# Substitutions in a minibinder against a Pectobacterium Rap1a domain protein

The starting design is an 86-residue minibinder that lies with its second helix across a largely helical face of the target, a Rap1a immunity protein domain-containing protein from Pectobacterium. Every structure and binding outcome described here is predicted by computation rather than measured.

Target sequence: MKRLLLVGMLGLSFDTLATETVGNFSDGNDLNQWIKASKKIDQGIESNSDYLIHSRLVGYTTAIFDVGSNANLVCAQISNGVAVEQIVDIVGNYVEKHPEERSKSASRIAMDALIQAFPCKEK

Starting design: QKFAGGFDPDKKKDPIKKLIKYIRNNMKDEPIAKAQGALEVFLEFYAEGDDKLANAVLISFIETANKLLESTDDEELKKLIKEVLS

In silico complex, binder last:
Amino acid sequence: MKRLLLVGMLGLSFDTLATETVGNFSDGNDLNQWIKASKKIDQGIESNSDYLIHSRLVGYTTAIFDVGSNANLVCAQISNGVAVEQIVDIVGNYVEKHPEERSKSASRIAMDALIQAFPCKEK
Amino acid sequence: QKFAGGFDPDKKKDPIKKLIKYIRNNMKDEPIAKAQGALEVFLEFYAEGDDKLANAVLISFIETANKLLESTDDEELKKLIKEVLS
């Protein structure tokens, strides 16, 4: 019976559509790799590419924080905002503590991490 | 549901990927890294069908992108941003 599933998958092998769609997803494995690059910088063992990857992590996590704040999902109470290093550390620690979530999208993981760190109270 | 400015995500995937690749390979300062992050997050929320969050990040990207158009001397960056916004 499982051989019939392989035949169905052959019928779905429109290479251009599947490759294009899948190639744009960052998941928890990608996020973990970006976090590793940042840690190499902290440890003084980085390559030049690690700075580019760290910059990507910073931009990614701050974009998630801003969207979560504007959508009232992330409620930080720190005046003048939250430090970028703190945002990166919160996401990094969450990813390390949740290896079971690494097949999820990076955006969901980062959002969940920040919601957990800065929950909004319902009144 | 319509996106900000009549934005059609399916027609803009290739311009967005070009811009992300250019920024990733050539740029490191904070406003540009945030613009890259917003585009990556947009593609991910859109692919998951979360159009409300995708639209929210698109609005943030448009604000950042317009500031970059006014402040940068990088003509290739400006060209790629305009392809996304057009």

Along binder helix 2, K34 forms a salt bridge with target D66, and E40 forms one with target R56. Binder V41 and F45 rest on the patch formed by target Y60, I64 and S107, while binder E44 hydrogen-bonds to target S26, Y60 and S107. Further along, binder E48 and D50 pair with target R108. On the flanks, binder helix 1 places R24 near target R56, and helix 3 sets V57 against target V67.

## Helix 2 and its neighboring helices

Round 1 tests V41W in binder helix 2, and predicted affinity falls sharply. The valine sits against target Y60 and I64, whereas the tryptophan variant cannot be placed reliably on the target. The likely reason is that an indole ring needs more room than this part of the interface offers.

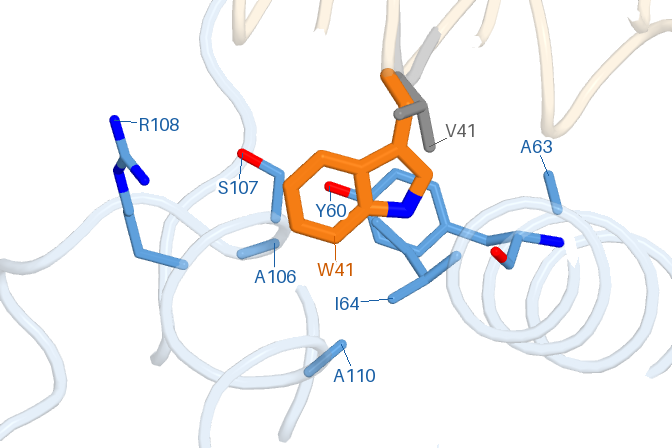
V41W overlaid on the earlier pose, with the old side chain in gray, the new one in orange and target residues, including Y60, I64 and S107, in blue. Only one of the repeated predictions is pictured each time, with dashes for its possible hydrogen bonds; some don't hold up in repeat predictions, and the text doesn't count them.

In round 2, K17R in binder helix 1 leaves predicted affinity about where it was. The lysine has no consistent partner, and the arginine only grazes target V22. Exchanging one long, positive side chain for another seems to matter little here, and K17 stays.

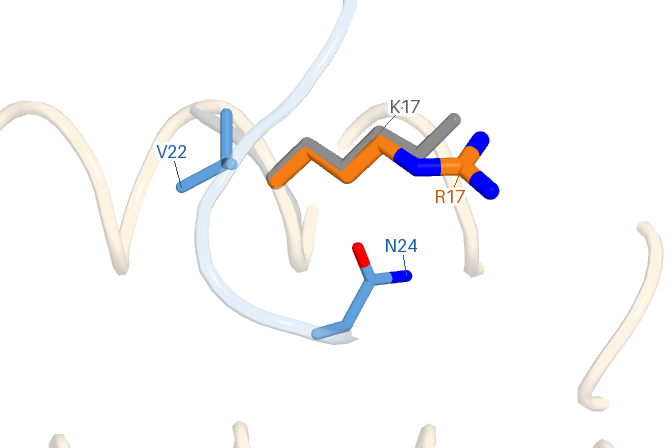
K17R near target V22 and N24, with the old binder overlaid on the new pose.

Round 3 introduces E44F in helix 2, which comes out far behind in the prediction. The glutamate lies against target Y60 and S107 and hydrogen-bonds to S26, Y60 and S107, including the S107 backbone. With phenylalanine, no dependable binding mode emerges. Its ring is bulkier and cannot make those hydrogen bonds, so it probably suits this polar site poorly.

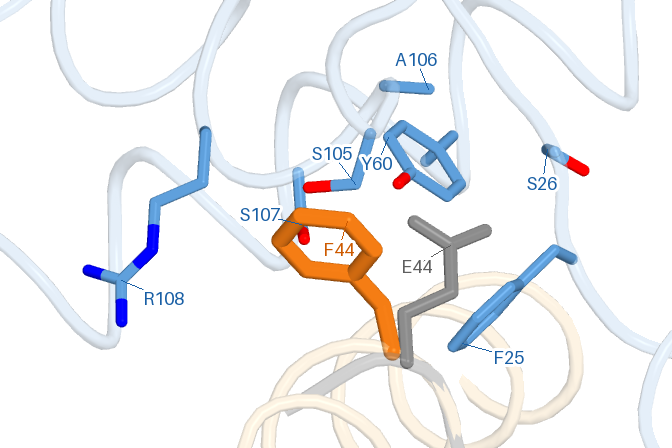
E44F overlaid on the earlier pose, among target residues including S26, Y60 and S107.

A56V, in helix 3, is predicted to bind about as well as the starting design in round 4. The alanine only brushes target V67, while the valine settles against it. The binder also shifts, bringing its A33 onto target S55. These added contacts yield no clear net benefit, and the substitution is not kept.

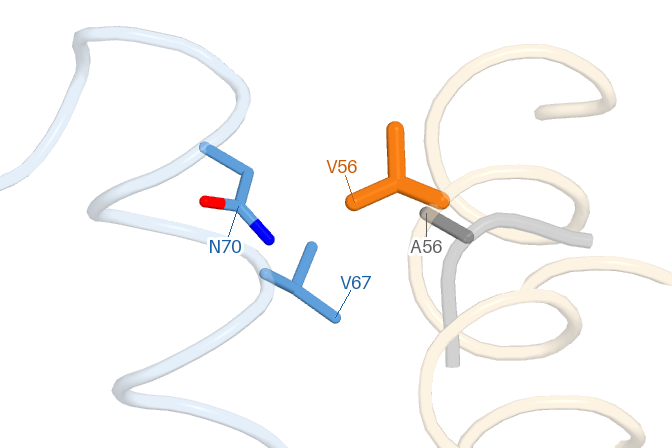
A56V beside target V67 and N70.

Round 5 makes F45Q in helix 2, a substitution computed to be roughly neutral. The ring's contact with target I64 and S107 gives way to a hydrogen bond from glutamine to S107. Binder E44 loses its own hydrogen bonds to that serine, and binder K28 leaves target L52. Meanwhile, binder I20, M27 and E44 gain contact with target V22, Y51 and G23, respectively. The gains may offset the losses, and F45 is retained.

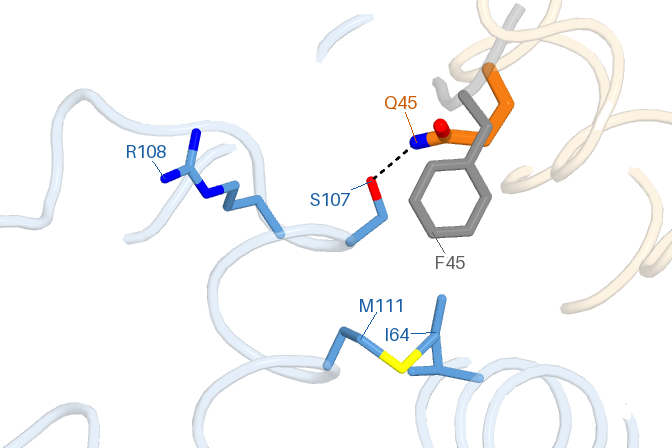
F45Q with target I64, S107, R108 and M111.

With E40W in round 6, the design is predicted to bind far worse. This helix 2 glutamate leans on target R56 and Y60 and pairs with the arginine's positive charge. The tryptophan variant has no trustworthy placement. Either the missing salt bridge or the added bulk could be responsible, and this substitution does not separate them.

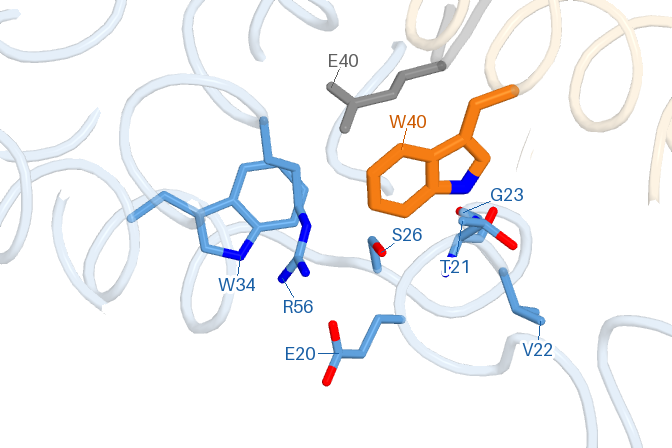
E40W among target residues including V22, S26, W34 and R56.

Round 7 tries A38L, also in helix 2, and comes out level in the prediction. Leucine turns a glancing contact with target A63 into a fuller one, and binder E44 picks up contact with target F25. There appears to be room for a larger aliphatic side chain here, but little reward for supplying one, so A38 remains.

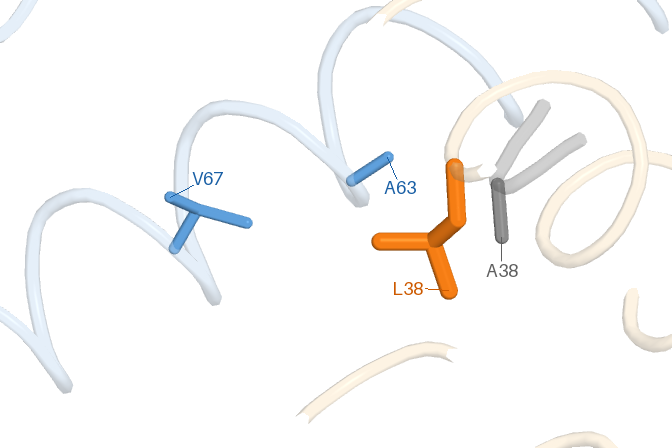
A38L facing target A63 and V67.

In round 8, V41A makes little difference to predicted affinity. Where valine rests firmly on target Y60 and I64, alanine only skims them and S107. Elsewhere, binder K34 gains contact with target A63, and binder E44 hydrogen-bonds to the backbone of target S26. Taken with V41W, this suggests that position 41 tolerates a small gap much more easily than overfilling. The valine is kept.

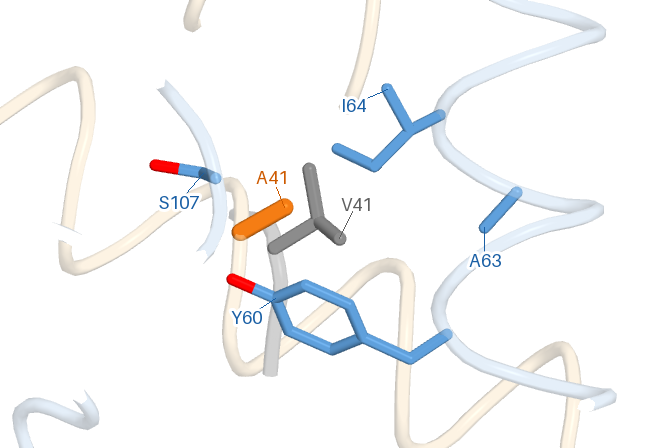
V41A with target Y60, A63, I64 and S107.

Round 9 tests E44Y, which is computed to be unfavorable. The glutamate's network with target S26, Y60 and S107 gives way to a complex whose arrangement is uncertain. The setback is smaller than with phenylalanine, but a hydroxyl on an aromatic ring apparently cannot stand in for a flexible carboxylate. The starting design is still the best design so far.

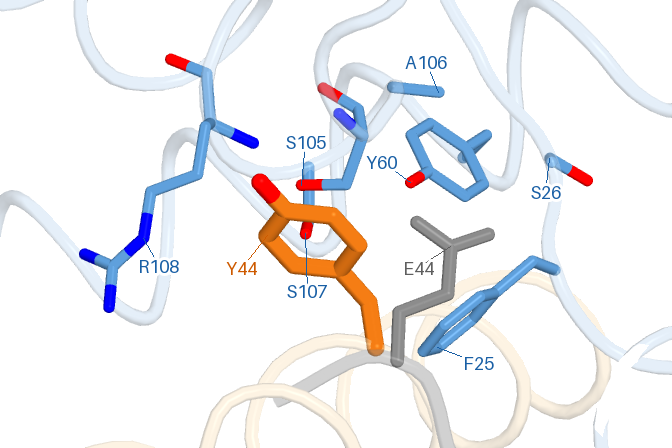
E44Y overlaid on the earlier pose, near target residues including F25, S26, Y60 and S107.

## Helix 3 opposite target D66 and V67

Round 10 places S60I in binder helix 3, and predicted affinity rises. The serine makes no lasting contact, but isoleucine reaches target D66 and lies against it. Binder M27 also gains contact with target S55. Although aspartate is charged, its carbon atoms offer some packing surface, and the larger, branched side chain plausibly fills space that serine leaves open. S60I is carried forward.

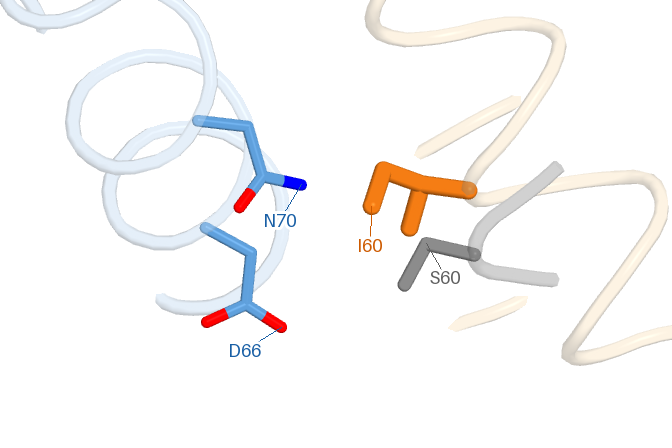
S60I beside target D66 and N70.

V57A, added to the S60I design in round 11, comes out ahead in the prediction. Shortening this helix 3 side chain leaves only a light touch on target V67, where valine made full contact. Helix 2 adjusts as well: binder K34 meets target A63, binder F45 trades target I64 for M111, and binder E40 comes off target Y60. The reduced local contact does not itself explain the gain, though a smaller residue may let the helices seat more comfortably. The best design so far now carries V57A/S60I.

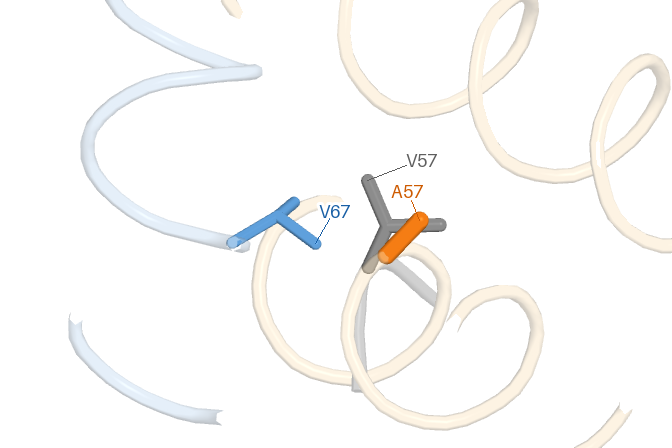
V57A opposite target V67.

## Around target F25, S55 and R56

Round 12 makes A47S in binder helix 2, with no appreciable change in predicted affinity. The alanine's methyl group rests on target F25, and serine keeps no regular contact there. Binder V41 gains contact with target S107. The small nonpolar contact at position 47 therefore looks dispensable, but removing it brings no advantage, and A47 stays.

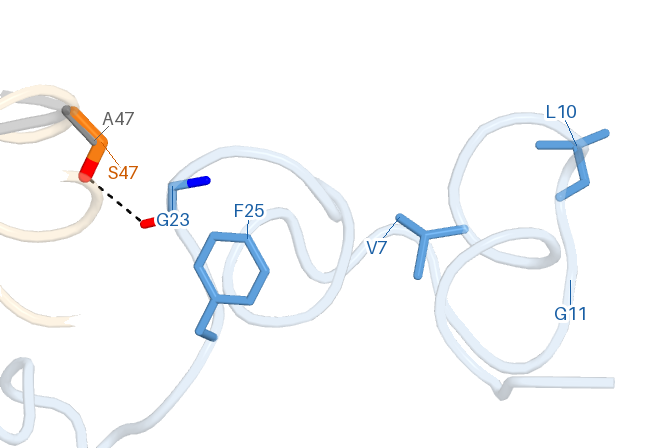
A47S near target residues including L10, G23 and F25.

In round 13, R24G in helix 1 is expected to enhance affinity. The binder's arginine sits close to target R56, putting positive charge next to positive charge. Glycine has no stable contact with the target, so relief of that repulsion is the simplest interpretation. Glycine usually supports a helix poorly, and this round does not show whether it has any merit over other uncharged residues. The best design so far becomes R24G/V57A/S60I.

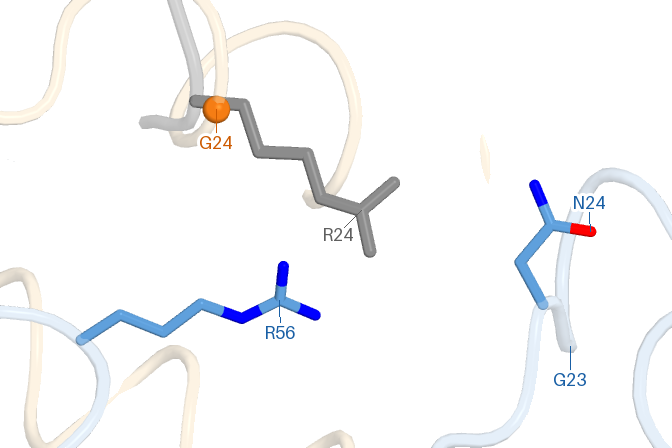
R24G with target G23, N24 and R56.

Round 14 brings A33K into helix 2, and the variant is predicted to bind much like the best design so far. Alanine lightly brushes target S55, G59 and Y60, while lysine lies along S55. The new charge finds no salt bridge, which may be why the longer side chain adds little. The substitution is set aside.

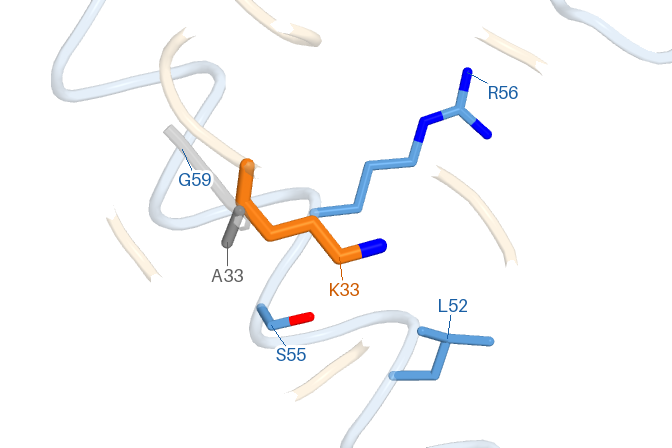
A33K beside target L52, S55, R56 and G59.

## The target R108 patch and binder helix 1

Round 15 applies F45Q to the R24G/V57A/S60I design, and it is again computed to be about neutral. In this background, phenylalanine lies against target S107, R108 and M111, whereas glutamine only just reaches R108. The binder moves, losing the salt bridge from its E40 to target R56 and the packing of its V41 on target Y60 and I64.

Helix 1 takes up new contacts instead: binder K13 hydrogen-bonds to the backbone of target D15, and binder I16 and K17 meet target L17 and E20, respectively. As in round 5, the even result may reflect compensation elsewhere, so it need not mean that the ring is idle. F45 stays.

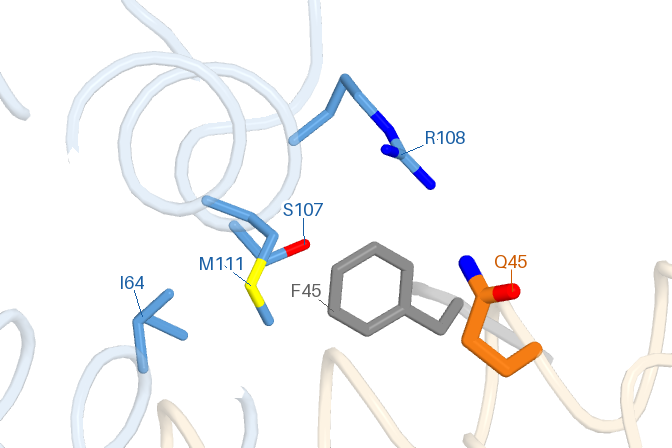
F45Q shown with target I64, S107, R108 and M111.

K13I in round 16 leaves predicted affinity essentially unchanged. Neither lysine nor isoleucine at this helix 1 position holds a contact with the target, so the added hydrophobic surface presumably has nothing to cover. The substitution is not carried forward.

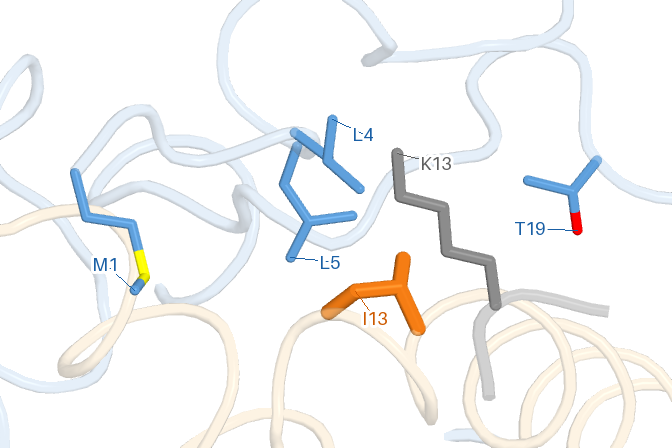
K13I with target M1, L4, L5 and T19.

## The interface as a whole

The best design overall carries R24G/V57A/S60I. It is predicted to bind far better than the starting design, and its interface is modelled with confidence.

Final design: QKFAGGFDPDKKKDPIKKLIKYIGNNMKDEPIAKAQGALEVFLEFYAEGDDKLANAALIIFIETANKLLESTDDEELKKLIKEVLS

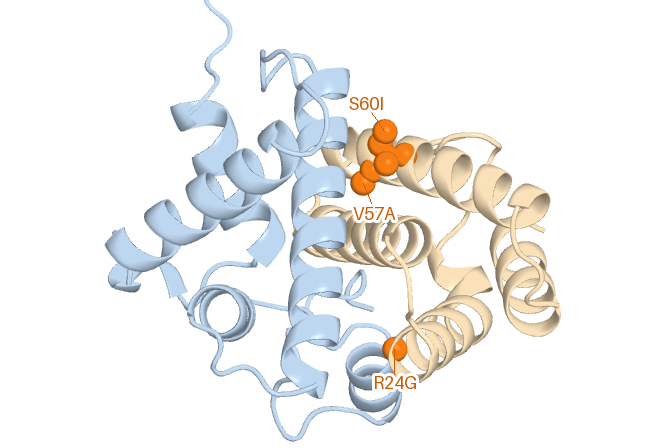
The whole final complex, with the target in pale blue, the binder in pale orange and the side chains that differ from the start as orange spheres.

The predictions favor a binder whose central helix presents acidic side chains to this target's basic and polar groups. Binder E40 pairs with target R56, and binder E44 hydrogen-bonds to target Y60 and S107. Every aromatic replacement tried at these positions is expected to reduce affinity. Binder E48 and D50 also pair with target R108, D51 with target R3, and K34 with target D66, although no round tests those side chains directly.

Among the nonpolar positions, the predictions favor matching size to the available space. Binder position 41 accepts valine or alanine over target Y60 and I64. Binder F45 covers target S107, R108 and M111, though glutamine is tolerated with rearrangement. On helix 3, the preferred combination is a small alanine at 57 and an isoleucine at 60, which ends up against target D66 and V67. Larger side chains at binder positions 33, 38 and 56 add contact without a clear computed benefit.

The features to avoid, according to the predictions, are bulky aromatic rings at binder positions 40, 41 and 44 and, most likely, a positive charge at binder position 24 beside target R56.